Designing a minibinder against a Methanobrevibacter resolvase

The target is a resolvase from Methanobrevibacter, or possibly one domain of it.

Target sequence: MSEDKIKVHITEALTSKKIIEITEAYPSLEIITCSKSIYNRIPKKYLSALEQLDITVKVEYNQGAKPKYSKELIEKVIKLKENGLTPKEIADIVELSTKKTYYILEKYSDIKLNNYKRKYTKEEKENIKQLKKEGLKPNKISEITNIPIRTIYYILNKK

The binder has 64 residues, arranged as two helices joined by a loop.

Starting binder sequence: SKEIMKEIIYLLEDMKEIIEEIKSIIDNVKNGDNGESEEEAREEIIMLLKQLRVAMVLIIKLLQ

Structure prediction before any mutation:
């Protein structure tokens, strides 16, 4: 968690606007990572500016650090856990390492509850539902609560 | 070029907003409690000054 505030990965071109946005979002940023293709396209002026700001740009091929597991595999792992199997037993069945299986369980065990859901309290969810009952449209609810409109729809449509 | 000048104008407008925010924080501390302590205001101003520096460094490099 604290490492993410020091390092950020970009998948799009680096512009003045993007640099402002990243540095505003991550005031302690020290490292920007990107693919070699993106790195080669960064204007030298931006690399010079980032260097002066003590921000290092690195080429990093750690695309596997973000889970690339299919939805079907994740659901299978979670279902097996719900049926009482240990992570080791699940790993054997789905042909993953025990470490990767444990990672899936730790990261995604709440995936059915967290689809478009962020860490919103029960009280916040009830407030959103109450605002809908009072006649507010989802876009207005999103504006008032500062919660993304997509999340508002998920909360309101969840049964 | 014209695109560089547009970027510089964007960065200058961002700096203007940051400066106004710093002034607002100082005014709130001077004129009484806005629920923010002097220490919290100082930390916020430092963060905003760091962001101001980002915009300035970008402008300088664009002009070089």

The starting site is a helical surface where the target's I19, I20, A49 and L53 lie among more polar residues such as S16, T23, E24, Y46 and Q52. Every structure and binding outcome here comes from computation, not measurement. Substitutions are always in the binder, and each mutant is built from and compared with the incumbent, the best design so far.

1. What happens when E7D/R53F/A55G/L62M alters both helices? The combination is predicted to be severely damaging, and the starting design stays. In that design, E7 hydrogen-bonds to target S16 and Y46, R53 to the backbone of target Q52, and the backbone of L62 to target K45, while A55 only grazes target I20. The mutant has no reliable modelled pose. A shorter acid may fall short of its partners and glycine may weaken the helix, but no single substitution can be blamed.

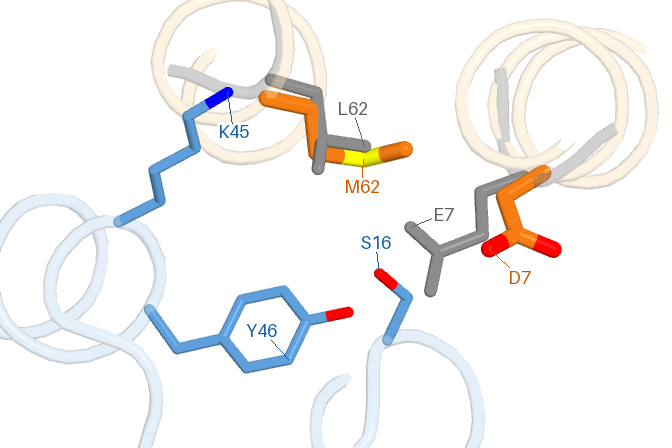
E7D/L62M, laid onto the earlier pose near target S16, K45 and Y46, with old side chains gray, new ones orange and target residues blue. Here and below, any dashes link polar atoms that lie close in one sampled model; some don't hold up in repeat predictions, and the text doesn't count them.

2. How does R53I, in the second helix, fare alone? Predicted binding is reduced, so the incumbent stands. The arginine lies against target L53 and hydrogen-bonds to the backbone of target Q52. Isoleucine is shorter and has no side-chain donor, which may explain the loss, though this mutant's pose is too uncertain to show it.

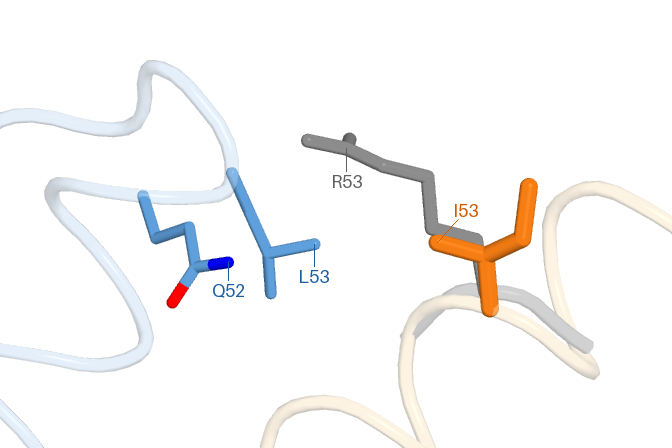
R53I with target Q52 and L53.

3. What does E44A do in the second helix? It is predicted to be advantageous and becomes the incumbent. The glutamate has no consistent partner, whereas alanine sits against target Y153. Binder E21 also gains contact with target Y154, binder E36 a hydrogen bond to target N157, and binder E7 packing against target S16. A small nonpolar side chain probably lets the helix settle closer to the aromatic ring.

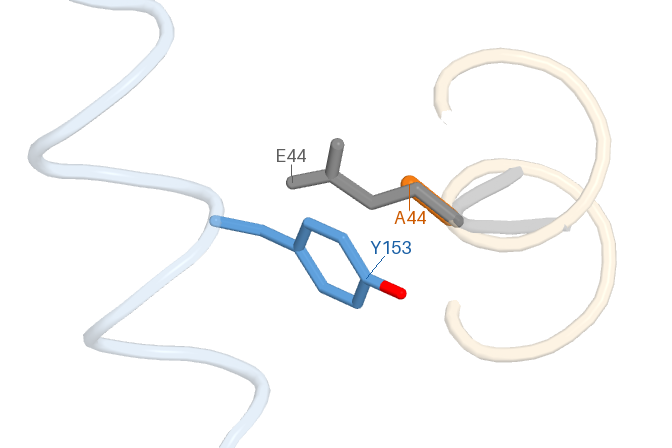
E44A beside target Y153, with the old binder laid onto the new pose.

4. How does Q51L, midway along the second helix, compare? It is computed to be unfavorable and is dropped. Glutamine rests against target T23 and E24 and hydrogen-bonds to T23 and the backbone of target I20. Leucine keeps only the E24 contact, and binder E21, E36 and E40 lose polar links to target R150, N157 and K132, respectively. The amide seems to provide an anchor that a hydrocarbon of similar size cannot.

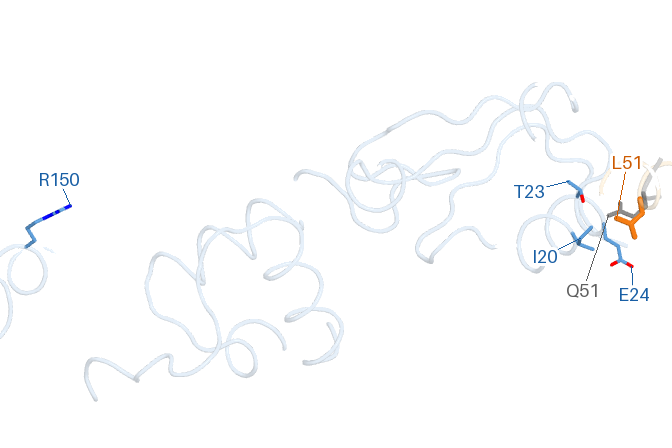
Q51L with target I20, T23, E24 and R150.

5. What follows from Y10W in the first helix? Predicted binding is improved, and the tryptophan is carried forward. Tyrosine contacts target K17, while the larger indole reaches both K17 and target I20. Covering more nonpolar surface plausibly outweighs the loss of the hydrogen bond between binder E36 and target N157.

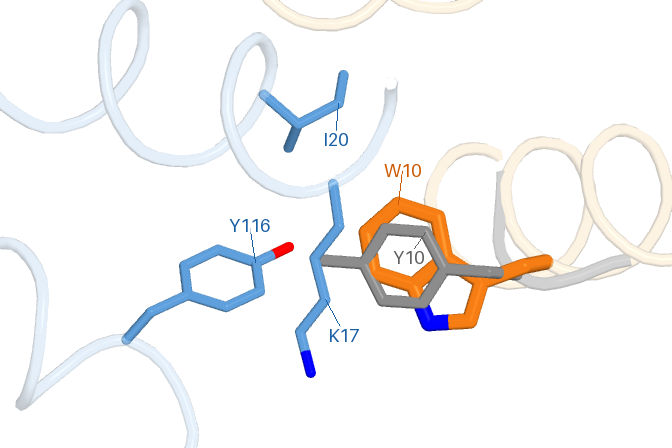
Y10W with target K17, I20 and Y116.

6. What is the effect of M47Y in the second helix? It is predicted to be tolerated, with no clear gain, so methionine stays. Methionine lies against target R150 and Y153. Tyrosine keeps both, adds target P27 and I149, and hydrogen-bonds to the backbone of target E24. Binder E36 regains its bond to target N157, but binder Q51 loses its bond to the backbone of target I20. A longer reach across the target does not by itself make a better design.

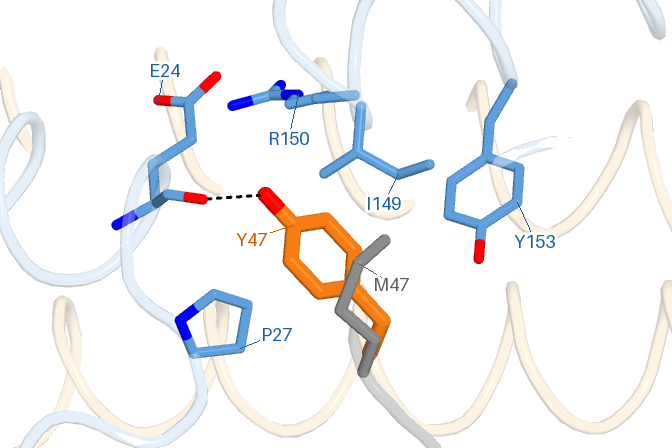
M47Y with target E24, P27, I149, R150 and Y153.

7. How does D14Y/D33E/G35Y/E36L, spanning the first helix and the loop, perform? The set is computed to be favorable, and all four substitutions enter the incumbent. Binder position 14 trades a hydrogen bond to target Y116 and a salt bridge to target R150 for contact with target I20 and E24, including a hydrogen bond to E24. In the loop, previously only loosely engaged at these positions, E33 reaches target K159 and L36 meets target L156 and N157. Binder Y35 lies among target K129, K133, L156, K158 and K159, while its backbone hydrogen-bonds to target K132 and L156. Binder N28 and N34 also close against target N157, although binder Q51 loses bonds to the target backbone. Aromatic rings suit the long hydrocarbon stems of lysines, so Y35 is a plausible contributor, but the credit belongs to the group.

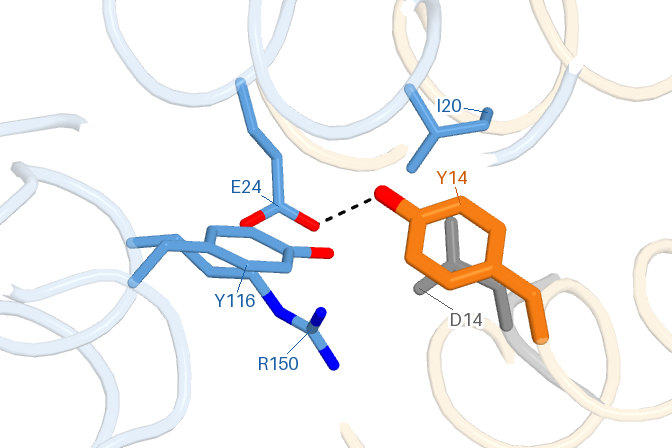
D14Y with target I20, E24, Y116 and R150.

8. Does I60E, near the binder's C-terminus, matter? Predicted binding is essentially unchanged, and isoleucine is retained. It makes no lasting contact with the target, and glutamate only brushes target Q52. Binder K61 gains a hydrogen bond to that glutamine as binder L62 loses contact with target Y46. Position 60 appears peripheral enough to accept a charge.

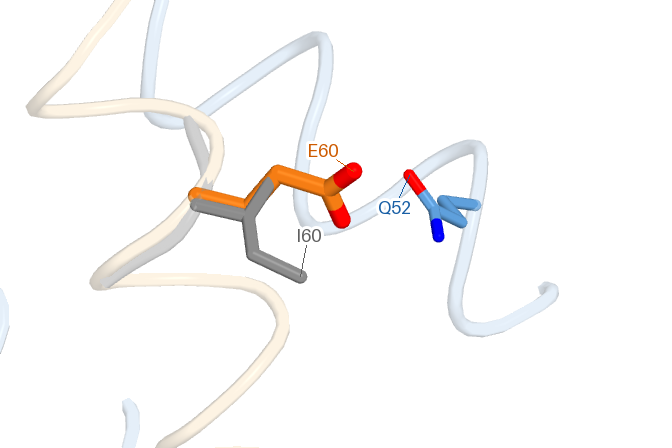
I60E beside target Q52.

9. What comes of N34T in the loop? The substitution is computed to be neutral and is not kept. Asparagine touches and hydrogen-bonds to target N157; threonine still touches it but bonds to the backbone of target L156. Binder E33 gains a backbone bond with target K159, and binder N28 loses one bond to target N157. The loop seems to exchange one polar arrangement for a comparable one.

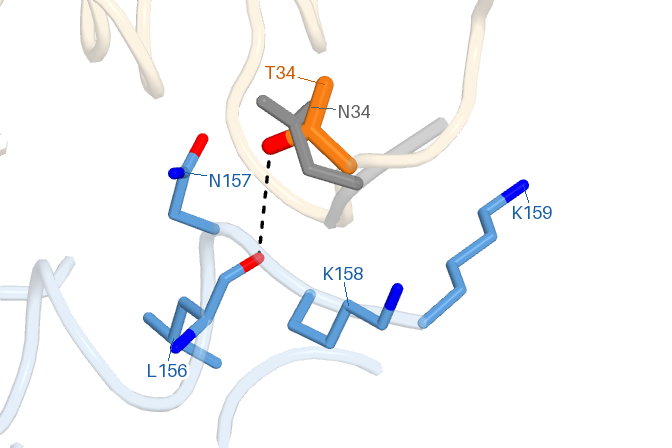
N34T with target L156, N157, K158 and K159.

10. How does K61F, at the end of the second helix, turn out? It is predicted to be tolerated without displacing the incumbent. Lysine runs along target K45, S48 and A49 and hydrogen-bonds to S48. Phenylalanine gives up that bond and the K45 contact but keeps the other two contacts and adds target Q52. Covering this patch may matter more than carrying a charge.

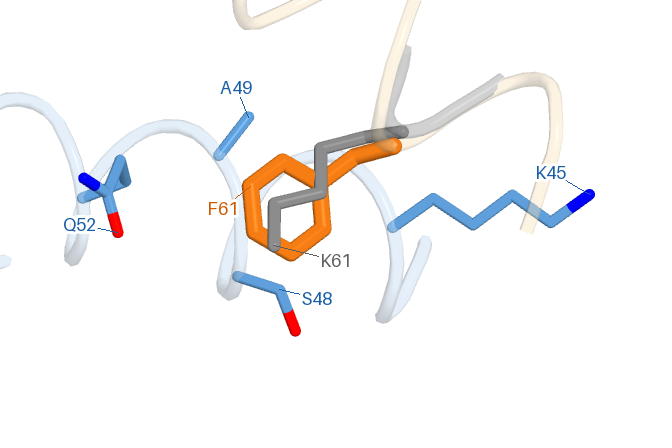
K61F with target K45, S48, A49 and Q52.

11. What does E21I change in the first helix? Predicted binding stays about level, and glutamate remains. Its salt bridge to target R150 and contact with target Y154 give way to isoleucine packing against target R150, Y153 and Y154. Nearby, binder S24 and N34 lose hydrogen bonds to target N157. Added nonpolar contact may roughly repay the polar losses.

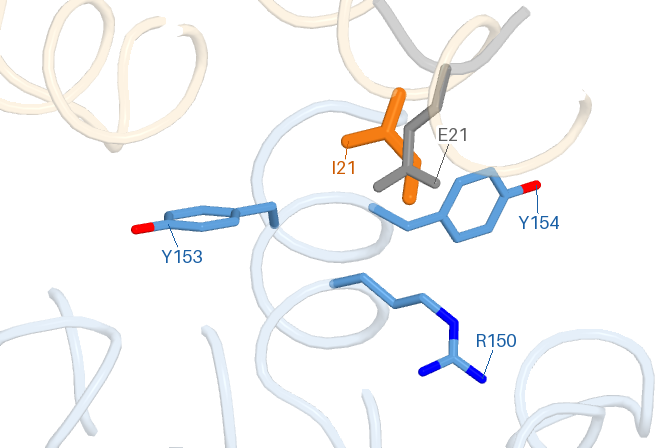
E21I with target R150, Y153 and Y154.

12. What happens with Q51T in the second helix? Predicted binding is reduced, and the mutant is set aside. The incumbent's glutamine contacts target T23 and E24 and hydrogen-bonds to T23. Threonine instead touches target I20 and E24 and bonds to E24. Among other shifts, binder R53 loses its bond to the backbone of target Q52. Both threonine and leucine lose T23, suggesting that this position needs length as well as polarity.

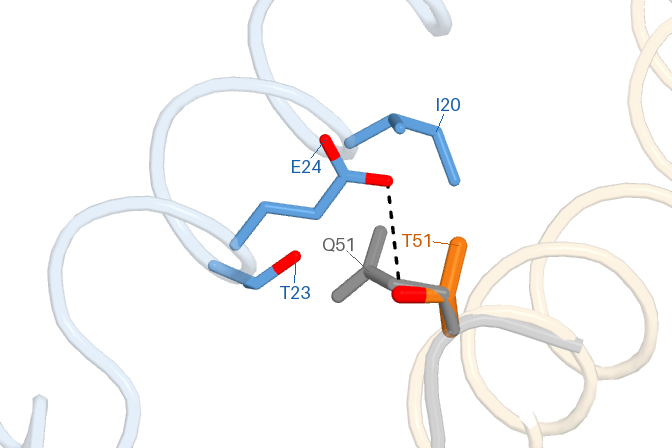
Q51T with target I20, T23 and E24.

13. What difference does V54I make in the second helix? Predicted binding hardly moves, so valine stays. Valine meets target I20, T23 and L53, while isoleucine retains the last two. Both are branched and nonpolar, and the extra carbon seems to fit without adding anything useful.

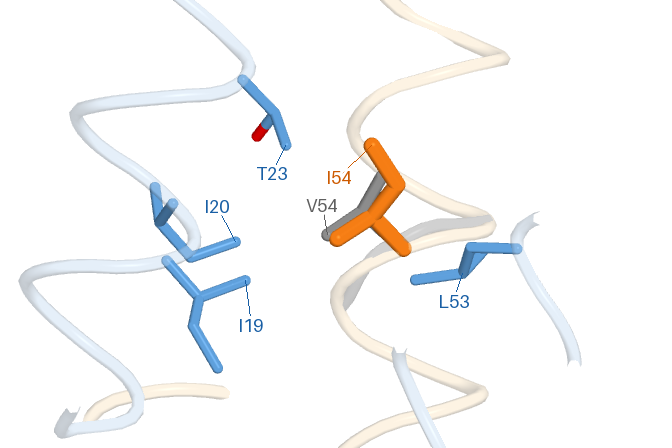
V54I with target I19, I20, T23 and L53.

14. How does L11F/E33K/L36N/L48D, touching both helices and the loop, fare? It is computed to be strongly unfavorable and is discarded. Binder F11 keeps leucine's contacts with target S16 and I20. Binder K33 swaps packing against target K159 for a backbone hydrogen bond, and N36 retains target L156 but loses N157. Binder D48 replaces leucine's packing against target R150 with a salt bridge, and binder I18 also loses contact with that arginine. Poorer nonpolar coverage or a positive charge beside the target's lysines could be responsible, but these effects cannot be separated.

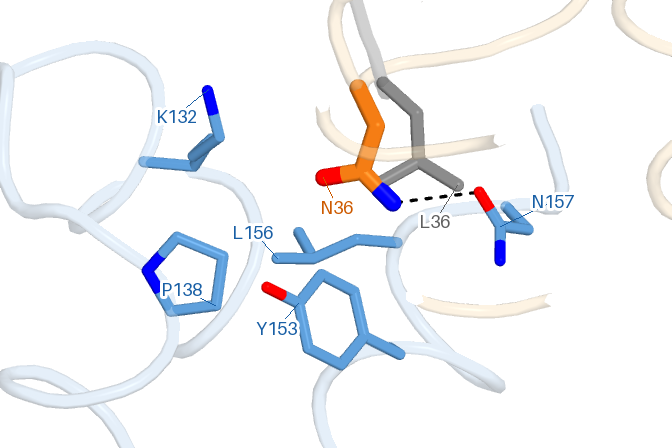
L36N with target K132, P138, Y153, L156 and N157.

15. What does V57Y do in the second helix? It is predicted to be damaging, leaving the incumbent in place. Valine fits against target A49, Q52 and L53, whereas tyrosine loses A49. Binder R53 also loses its bond to the backbone of target Q52, and binder L62 its contact with target Y46. The ring may be too bulky for this spot, disturbing the helix on either side.

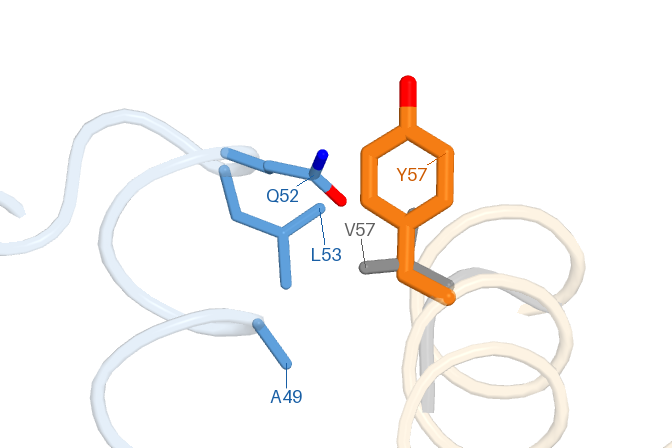
V57Y with target A49, Q52 and L53.

16. How does E17D/L48E/V57E/L62Y, spread over both helices, compare? Predicted binding is greatly reduced, and none of the four is kept. Binder D17 preserves the salt bridge to target K117 but loses the one to target R150, which binder E48 now pairs with in place of leucine's packing. Binder E57, like tyrosine there, loses target A49. Binder Y62 gives up the backbone bond to target K45 and hydrogen-bonds to target S16 and Y46, while binder E7 loses its bonds to Y46 and the S16 backbone. Competition with E7 and a charge on a nonpolar patch are both plausible causes, though neither is isolated.

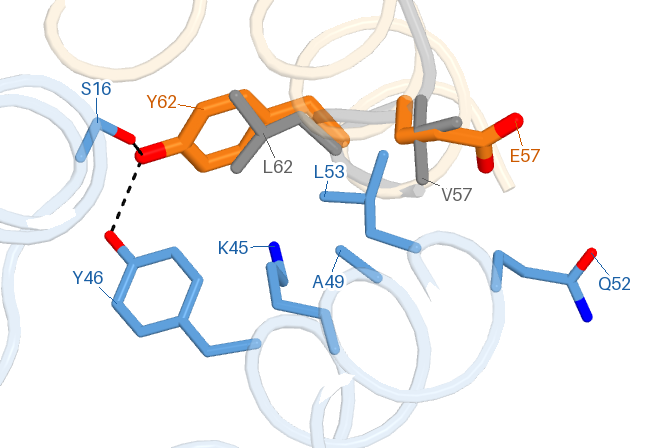
V57E/L62Y with target S16, K45, Y46, A49, Q52 and L53.

17. What is the result of E33M in the loop? It is computed to make no appreciable difference, and glutamate is kept. Glutamate rests against target K159, while methionine only skims target N157, K158 and K159. Neighboring binder G32 gains a backbone hydrogen bond to target K159, and a few contacts elsewhere lapse. The acid at position 33 therefore seems dispensable.

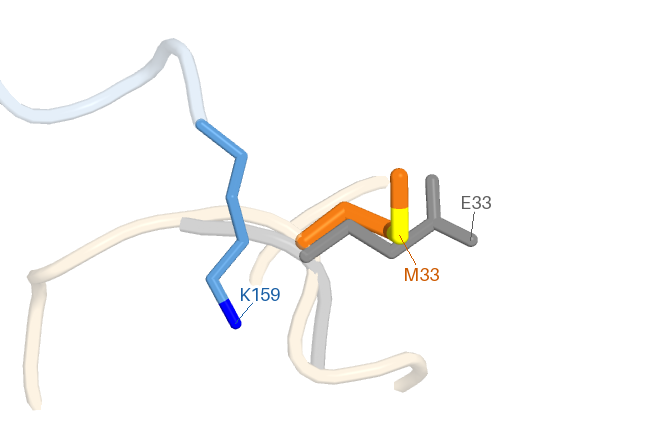
E33M beside target K159.

The best design overall is the mutant from paragraph 7, which carries Y10W/D14Y/D33E/G35Y/E36L/E44A. Its predicted binding is greatly improved over the start, and its interface is modelled with confidence.

Final binder sequence: SKEIMKEIIWLLEYMKEIIEEIKSIIDNVKNGENYLSEEEAREAIIMLLKQLRVAMVLIIKLLQ

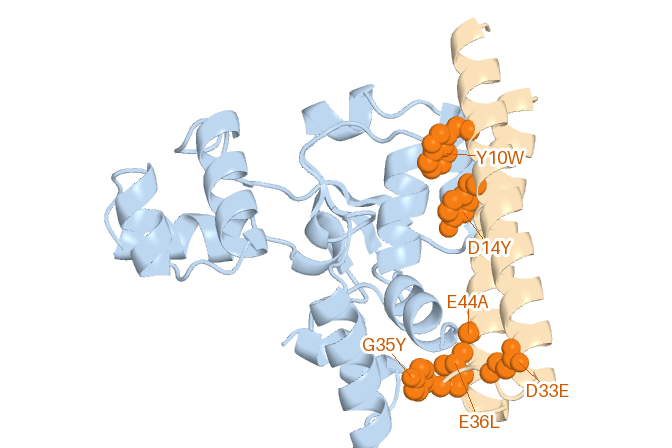
The final complex, with the target pale blue, the binder pale orange and side chains that differ from the start as orange spheres.

The predictions favor a binder that covers two regions of this target. Around target I20 and L53, they favor a large aromatic at binder position 10, a long polar glutamine at 51 to reach target T23, arginine at 53 and compact nonpolar residues at 54 and 57. Binder E7 links target S16 and Y46, though it is never varied alone. Toward the target's C-terminus, they favor a small residue at binder position 44 against target Y153. Binder Y35 and L36 cover the area around target L156 and are favored as a group with Y14 and E33. Binder positions 21, 33, 34, 47, 60 and 61 each accept an alternative without predicted gain.

The predictions argue against leucine or threonine at binder position 51, isoleucine at 53 and a bulky ring at 57. More tentatively, since the evidence comes from combined substitutions, they discourage acids at 48 and 57 and a side chain at 62 that competes for the partners of binder E7.